Client: The target is bS20, a protein of the small ribosomal subunit, from Bdellovibrionota. What site are we looking at?

Consultant: A mostly helical surface that mixes hydrophobic, polar and charged side chains. All binding effects here are estimated from structural models, and none has been tested in an experiment.

Client: Here is the target: MANHKSAKKRSRQSIVRNERNTARKTAVKSAVKNVRNAIEAGKKEEASSLLVTAQKLLSRLSKHGVIKGNAAGRKTSRLASQINKL

And here is the starting binder, a nanobody: QLQLVESGGGLVQPGGSLRLSCEASGFTVSTSDMAWYRQAPGKQRELVAFITDEGNTWYADSVKGRFTISRDNAKNTVYLQMNSLRPEDTAIYYCAKFVTTPGGTGYTYWGKGTPVTVSS

Modelled complex:
């Protein structure tokens, strides 16, 4: 009897957490795409500003345990290297 | 009117240290994304480090472990501590403020630069 209510509450909390993580992943994907589009267009200064936005979102994803911190740092550094070659 | 004024550059021997300062006016450093760039003679300007409004930092691989970006919110100032300097660090160093619009466009405000020479 009590386990049904507790299990239902835990199920709702899991659904909400999953939706937040999906939204965070989507925001990161969009921000990274914006950096890549600016790189492809040769817009070095715009790409640099957009990289900071992407890094903030990657850092939040790492803080919430969705990705590892070194993976977030490597992604940022790879994009920065491409920008610096423009 | 926004202003970024760099100072602290100079001549230093290899292995030495310098601390660059960037004093901002017309906006608040603690709520801004701030960066240091450098431009060596005959080369394009490169992004060296940044600090976000949330306090997260990033460093280019060429300076990681040797340079530290920080800020003093009371003085509205951003710093670049440069340790273990090498001749290839010789450049004009620029402070910058990044601005990103909600539509995903970005632009940069630049300081005037402060020269750093690492030479025997």

How do they meet?

Consultant: Through all three of the nanobody's binding loops, the CDRs, and part of its framework. Numbering runs sequentially along each chain, without an antibody scheme. Every mutation is in the binder, made on the incumbent, the best design so far.

Client: Round 1 combines E54Y and W58Q in CDR2. What happens?

Consultant: E54 forms a salt bridge with target R60, while W58 rests on target T76, S77 and A80 and hydrogen-bonds to S77. The pair is predicted to be very harmful. No reliable binding pose emerges, perhaps because a charge pair and a broad aromatic surface disappear together.

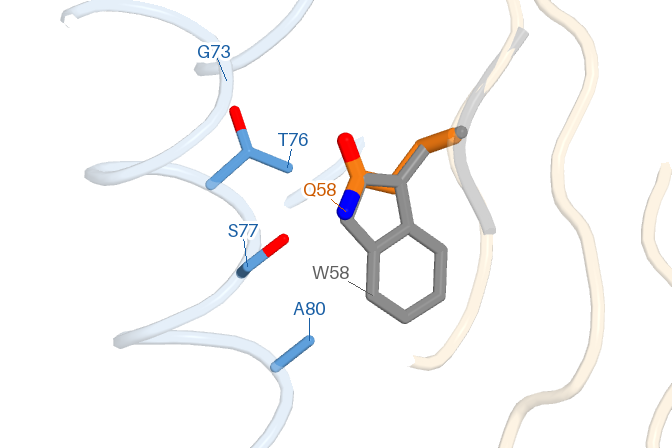
W58Q laid onto the earlier pose, with the old side chain gray, the new one orange, and target G73, T76, S77 and A80 blue. Only one of the repeated predictions is pictured each time, with dashes for its possible hydrogen bonds; some don't hold up in repeat predictions, and the text doesn't count them.

Client: What about F98E in round 2?

Consultant: F98, in CDR3, lies against target S48, S49 and V52. The calculation strongly disfavors glutamate and cannot place the binder with confidence. Burying a charge against valine is probably costly.

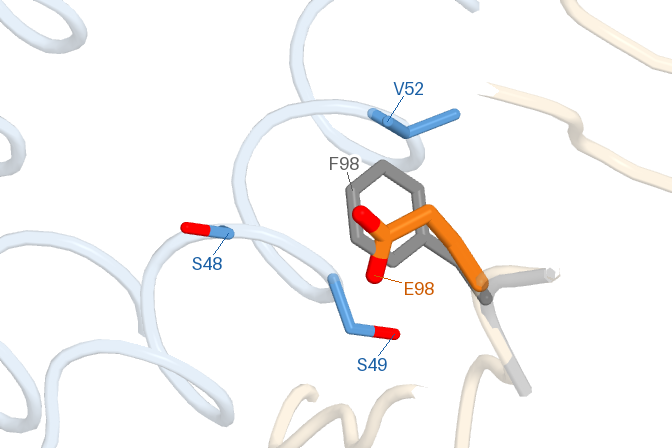
F98E laid onto the earlier pose, beside target S48, S49 and V52.

Client: Round 3 brings D33Q and T100L.

Consultant: D33, in CDR1, touches target V52 and forms a salt bridge with K56; T100, in CDR3, hydrogen-bonds to target S49. Together the mutations are predicted to be very harmful, leaving no dependable pose. Losing either the charge or the hydroxyl could be responsible.

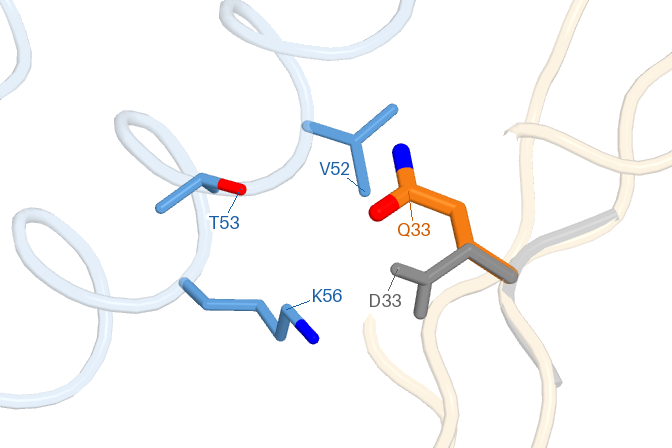
D33Q overlaid on the earlier pose, with target V52, T53 and K56.

Client: And F98I in round 4?

Consultant: This replaces the ring lying on target S48, S49 and V52. It is predicted to be helpful and joins the incumbent. I98 keeps the V52 contact, while binder T100 and T108 gain hydrogen bonds to target T53 and S49, respectively. Framework Y37 and W110 lose theirs to target S48 and E45. A smaller hydrophobic side chain may let CDR3 settle closer to the helix.

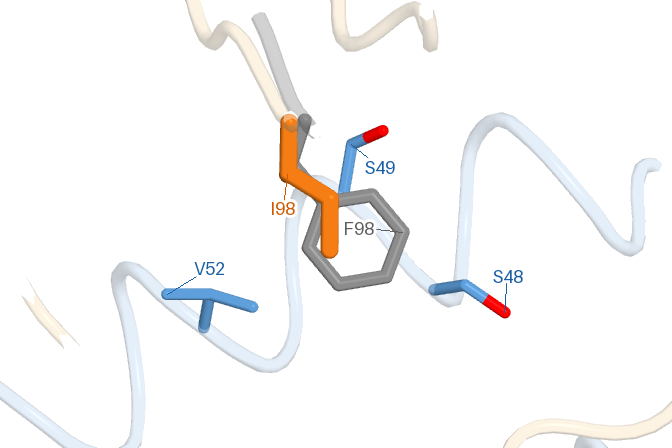
F98I beside target S48, S49 and V52.

Client: Round 5 is T108I.

Consultant: T108 hydrogen-bonds to target S49. The swap is predicted to be harmless but no improvement, so the incumbent stays. I108 leans on target E45, which may offset the lost bond.

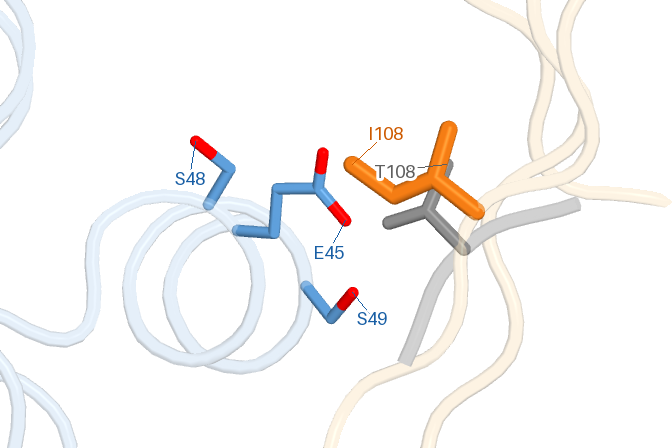
T108I with target E45, S48 and S49.

Client: How do G106N and T108S fare in round 6?

Consultant: In CDR3, G106 grazes target L50, and T108 has its bond to S49. The pair is disfavored. N106 contacts target S49 and L50 and hydrogen-bonds to T53 and the S49 backbone, but S108 only brushes S49. The new bonds may not repay the lost one and the cost of taking an amide out of water.

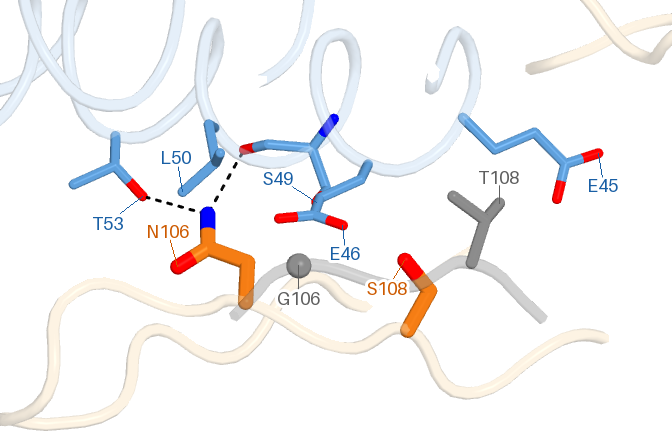
G106N and T108S among target E45, E46, S49, L50 and T53.

Client: Round 7 pairs I98E with T100L.

Consultant: I98 sits on target V52, and T100 touches and hydrogen-bonds to target T53. This combination is predicted to be harmful. No trustworthy pose results; plausibly it puts charge on a hydrophobic spot while removing a useful hydroxyl.

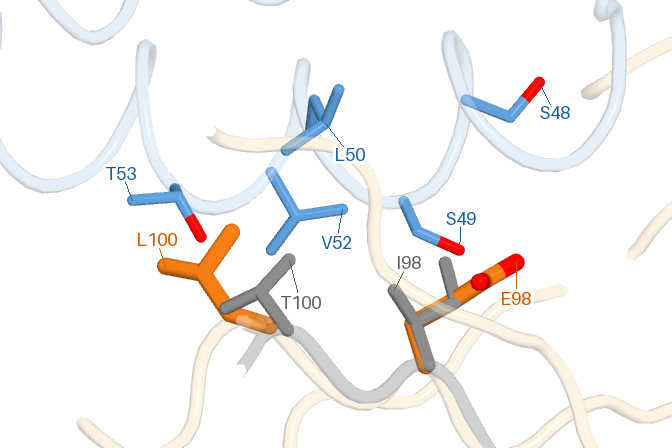
I98E and T100L laid onto the earlier pose, with target S48, S49, L50, V52 and T53.

Client: What of D33W and D53E in round 8?

Consultant: Binder D33 and D53, the latter in CDR2, both form salt bridges with target K56. The calculation heavily disfavors the change and finds no convincing pose. I suspect the bulky, neutral tryptophan disrupts the acidic pair around that lysine, though its effect is not isolated.

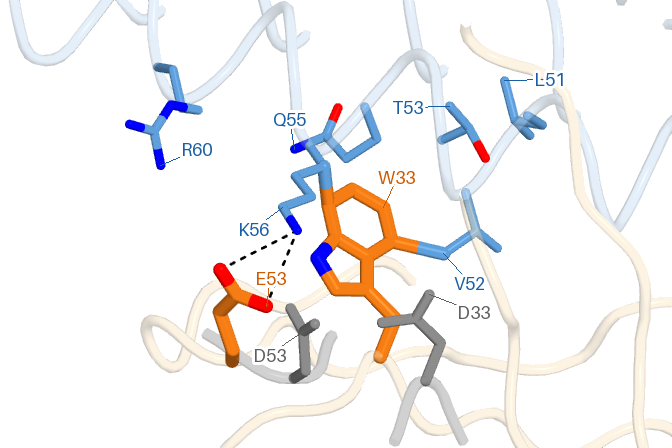
D33W and D53E near target V52, Q55, K56 and R60.

Client: Round 9 makes G103S and T105R in CDR3.

Consultant: G103 has no steady target contact, and T105 just brushes target L50. The pair is favored, and both mutations are carried forward. S103 still has no stable partner, while R105 lightly touches target E46 and L50. Attraction to that glutamate or a change in loop shape may contribute, but such faint contacts explain little.

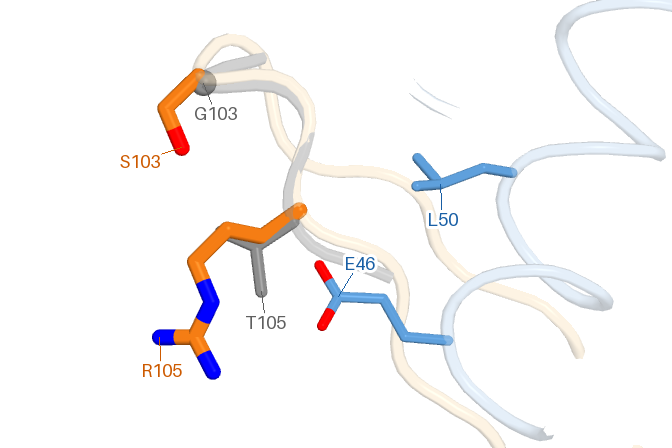
G103S and T105R with target E46 and L50.

Client: And D53E with G106Y in round 10?

Consultant: D53 pairs with target K56; G106 skims target E46, S49 and L50. These mutations are predicted to be harmful. Yet E53 bridges to both target K56 and R60, Y106 presses on the residues glycine skimmed, and the framework gains polar contacts. Binder W58 loses its bond to target S77, but the contacts do not clearly explain the result.

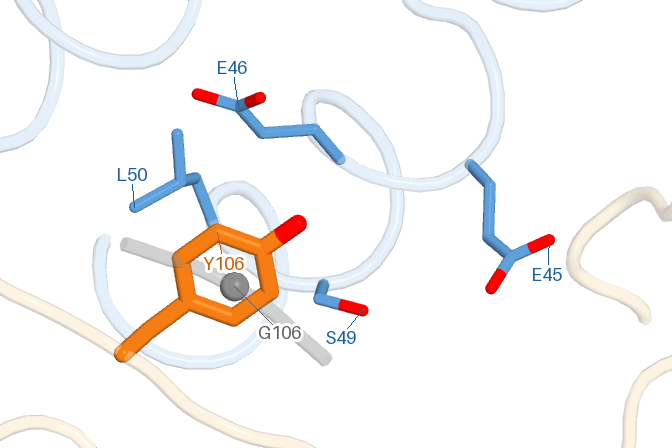
G106Y beside target E45, E46, S49 and L50.

Client: Round 11 introduces I98Y and R105Y.

Consultant: I98 contacts target S49 and V52, and R105 grazes target E46 and L50. The tyrosines are strongly disfavored, with no reliable pose. A large ring at binder position 98 may crowd the helix, consistent with isoleucine outdoing phenylalanine, but R105Y could share the blame.

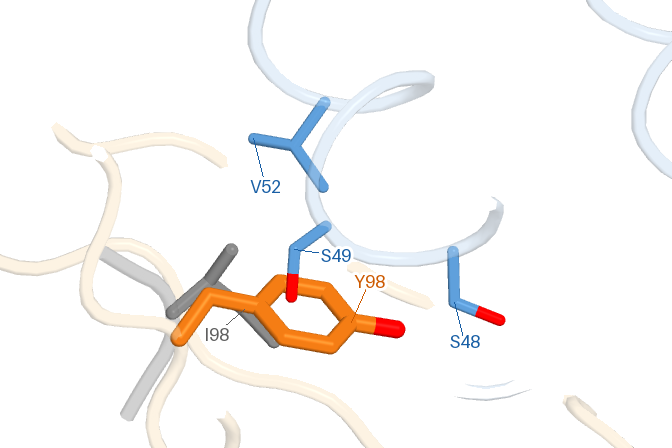
I98Y with target S48, S49 and V52.

Client: What do T100D and T108I do in round 12?

Consultant: The threonines hydrogen-bond to target T53 and S49, respectively. Replacing both is predicted to be very harmful, and the binder's placement becomes uncertain. Since T108I alone is neutral on an earlier incumbent, suspicion falls on the new charge beside T53.

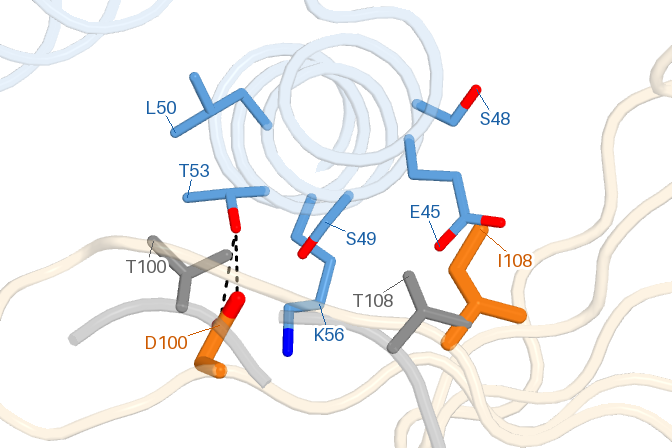
T100D and T108I near target E45, S49, T53 and K56.

Client: Round 13 is D33M with R105L.

Consultant: D33 touches target V52 and pairs with K56, while R105 skims target E46 and L50. The calculation strongly disfavors this variant and gives no dependable pose. Every variant lacking D33 fares badly, suggesting its salt bridge matters, although each carries a second mutation.

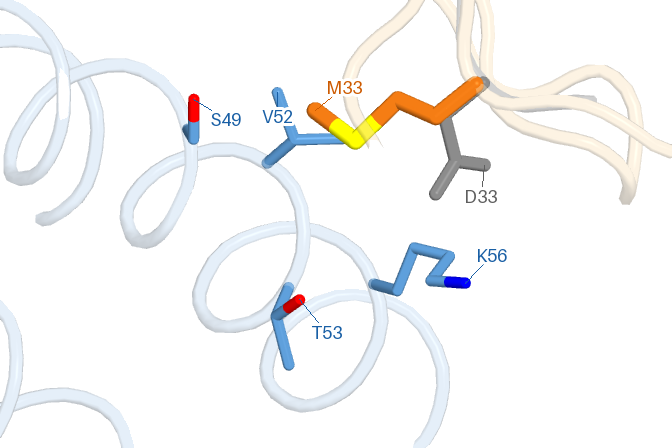
D33M overlaid on the earlier pose, with target S49, V52, T53 and K56.

Client: How about Y59M and R105F in round 14?

Consultant: Y59, in CDR2, has no steady target contact; R105 lightly meets target E46 and L50. The pair is disfavored. M59 also lacks a partner, and F105 grazes target N34 in a shifted pose. The framework gains hydrogen bonds, but binder T52 leaves target K56 and W58 loses its bond to target S77. Those CDR2 losses may outweigh the gains.

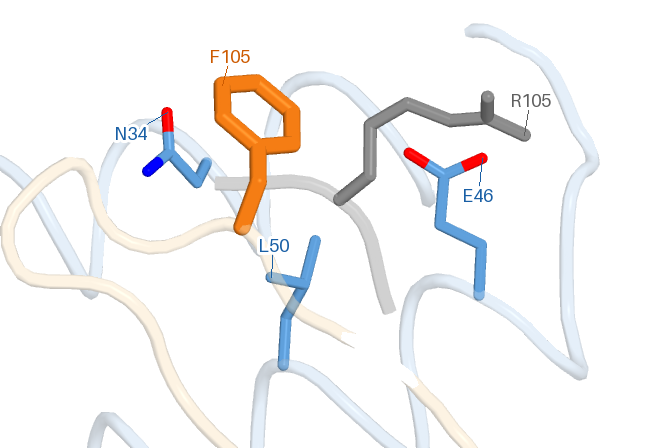
R105F with target N34, E46 and L50.

Client: Round 15 combines T52I and G106A.

Consultant: T52 lies against target K56, and G106 brushes target E46, S49 and L50. The pair is predicted to be helpful and becomes part of the incumbent. I52 contacts target Q55 and K56, and A106 rests on target S49 and L50. The pose shifts: framework Y37 and Q44 gain hydrogen bonds to target S49 and G42, while binder D33, E54 and W58 lose contacts with target V52, R60 and T76, respectively. Modest additions of nonpolar surface probably improve the fit, though neither mutation can be credited alone.

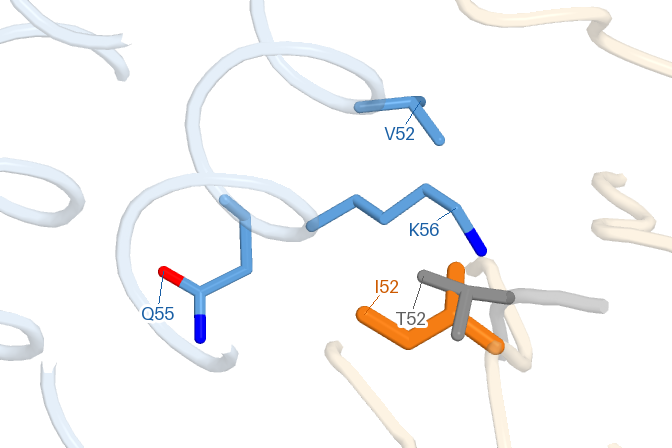
T52I beside target V52, Q55 and K56.

Client: And T100S with R105Y in round 16?

Consultant: T100 now touches target T53, K56 and L57, hydrogen-bonding to T53; R105 grazes target N34, L50 and T53. The change is predicted to be harmful. Y105 rests on N34, and S100 keeps the hydrogen bond but loses K56 and L57. Binder E54 regains target R60, while I52 loses target Q55. Threonine's missing methyl group may be the problem.

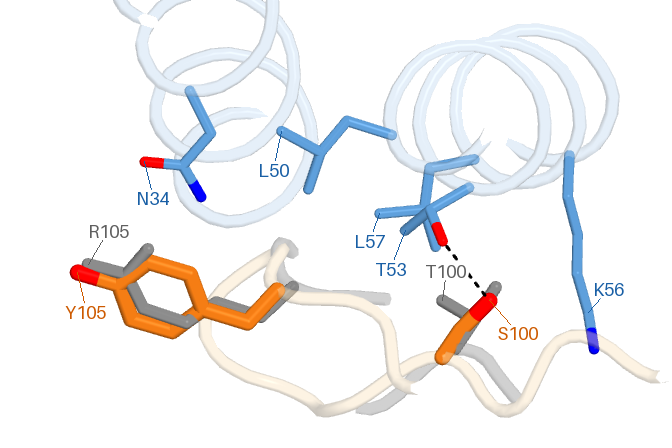
T100S and R105Y with target N34, L50, T53, K56 and L57.

Client: Round 17 is R105T, restoring the starting residue.

Consultant: R105 has only glancing contacts with target N34, L50 and T53. The reversion is predicted to be harmless, without a gain, so the incumbent keeps arginine. T105 grazes the same residues, suggesting that the positive charge adds little in this pose.

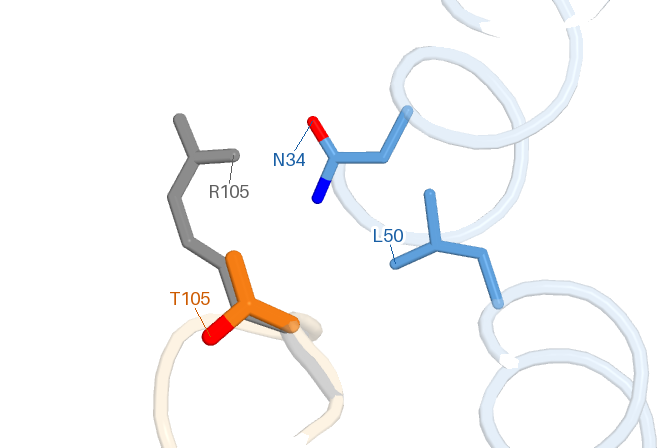
R105T near target N34 and L50.

Client: What about F50Y and T100S in round 18?

Consultant: F50, in CDR2, lies on target V52 and Q55; T100 meets target T53, K56 and L57. The calculation disfavors the pair. Y50 keeps the ring's contacts, but S100 again holds only T53, and binder I52 loses target Q55. The repeat points toward threonine's methyl group, though serine is never tried alone.

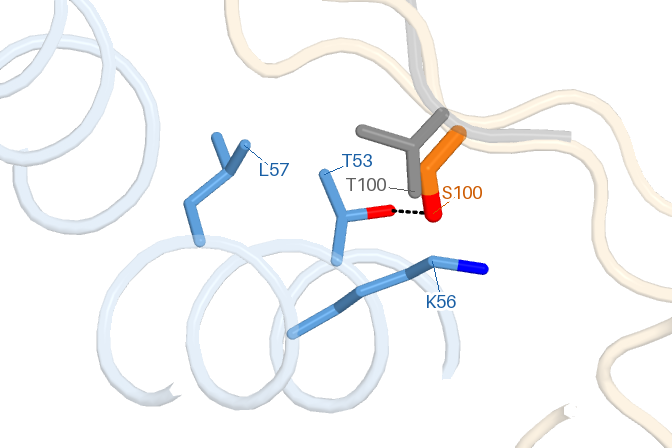
T100S beside target T53, K56 and L57.

Client: Round 19 is T100Q.

Consultant: T100 hydrogen-bonds to target T53 and nestles against it, K56 and L57. Glutamine is predicted to be very harmful. Q100 still touches T53 but loses the bond and the other contacts, probably because its longer chain holds the polar group in an unsuitable place.

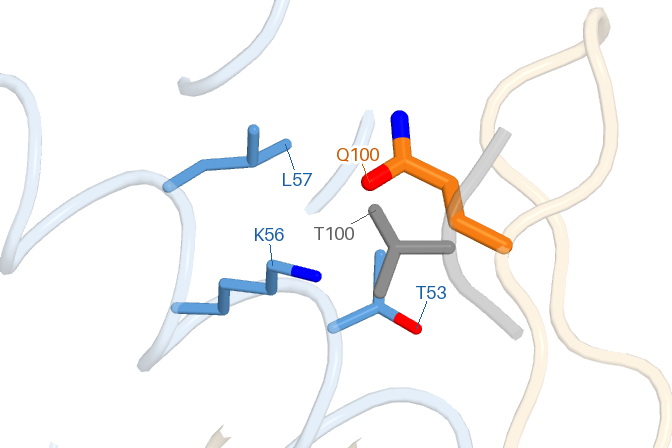
T100Q with target T53, K56 and L57.

Client: Which design comes out best overall?

Consultant: The incumbent from round 15, carrying T52I, F98I, G103S, T105R and G106A. The calculation favors it greatly over the start and models its interface with confidence.

Its sequence is: QLQLVESGGGLVQPGGSLRLSCEASGFTVSTSDMAWYRQAPGKQRELVAFIIDEGNTWYADSVKGRFTISRDNAKNTVYLQMNSLRPEDTAIYYCAKIVTTPSGRAYTYWGKGTPVTVSS

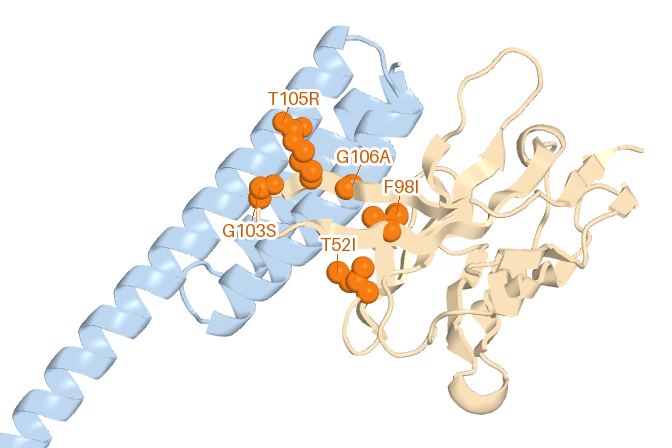
The whole final complex, with the target pale blue, the binder pale orange and side chains that differ from the start as orange spheres.

Client: So what does this target want from a binder?

Consultant: The predictions favor compact CDR3 side chains along the helix: isoleucine at 98 on target V52, alanine at 106 on target S49 and L50, and threonine at 100, offering a hydroxyl to target T53 and close packing beside it. They also favor keeping binder D33, D53 and E54 acidic, opposite target K56, R60 and K63. Binder F50, I52 and W58 supply nonpolar surface, while framework Y37, Q44, R45 and E46 make polar contacts along the target's G42 to S49 stretch.

Binder position 105 accepts arginine or threonine, and 108 threonine or isoleucine. The predictions argue against charge or large rings at 98, replacing T100 or D33, and residues larger than alanine at 106. The evidence is firmest at 98 and 100, where single mutations isolate the effect.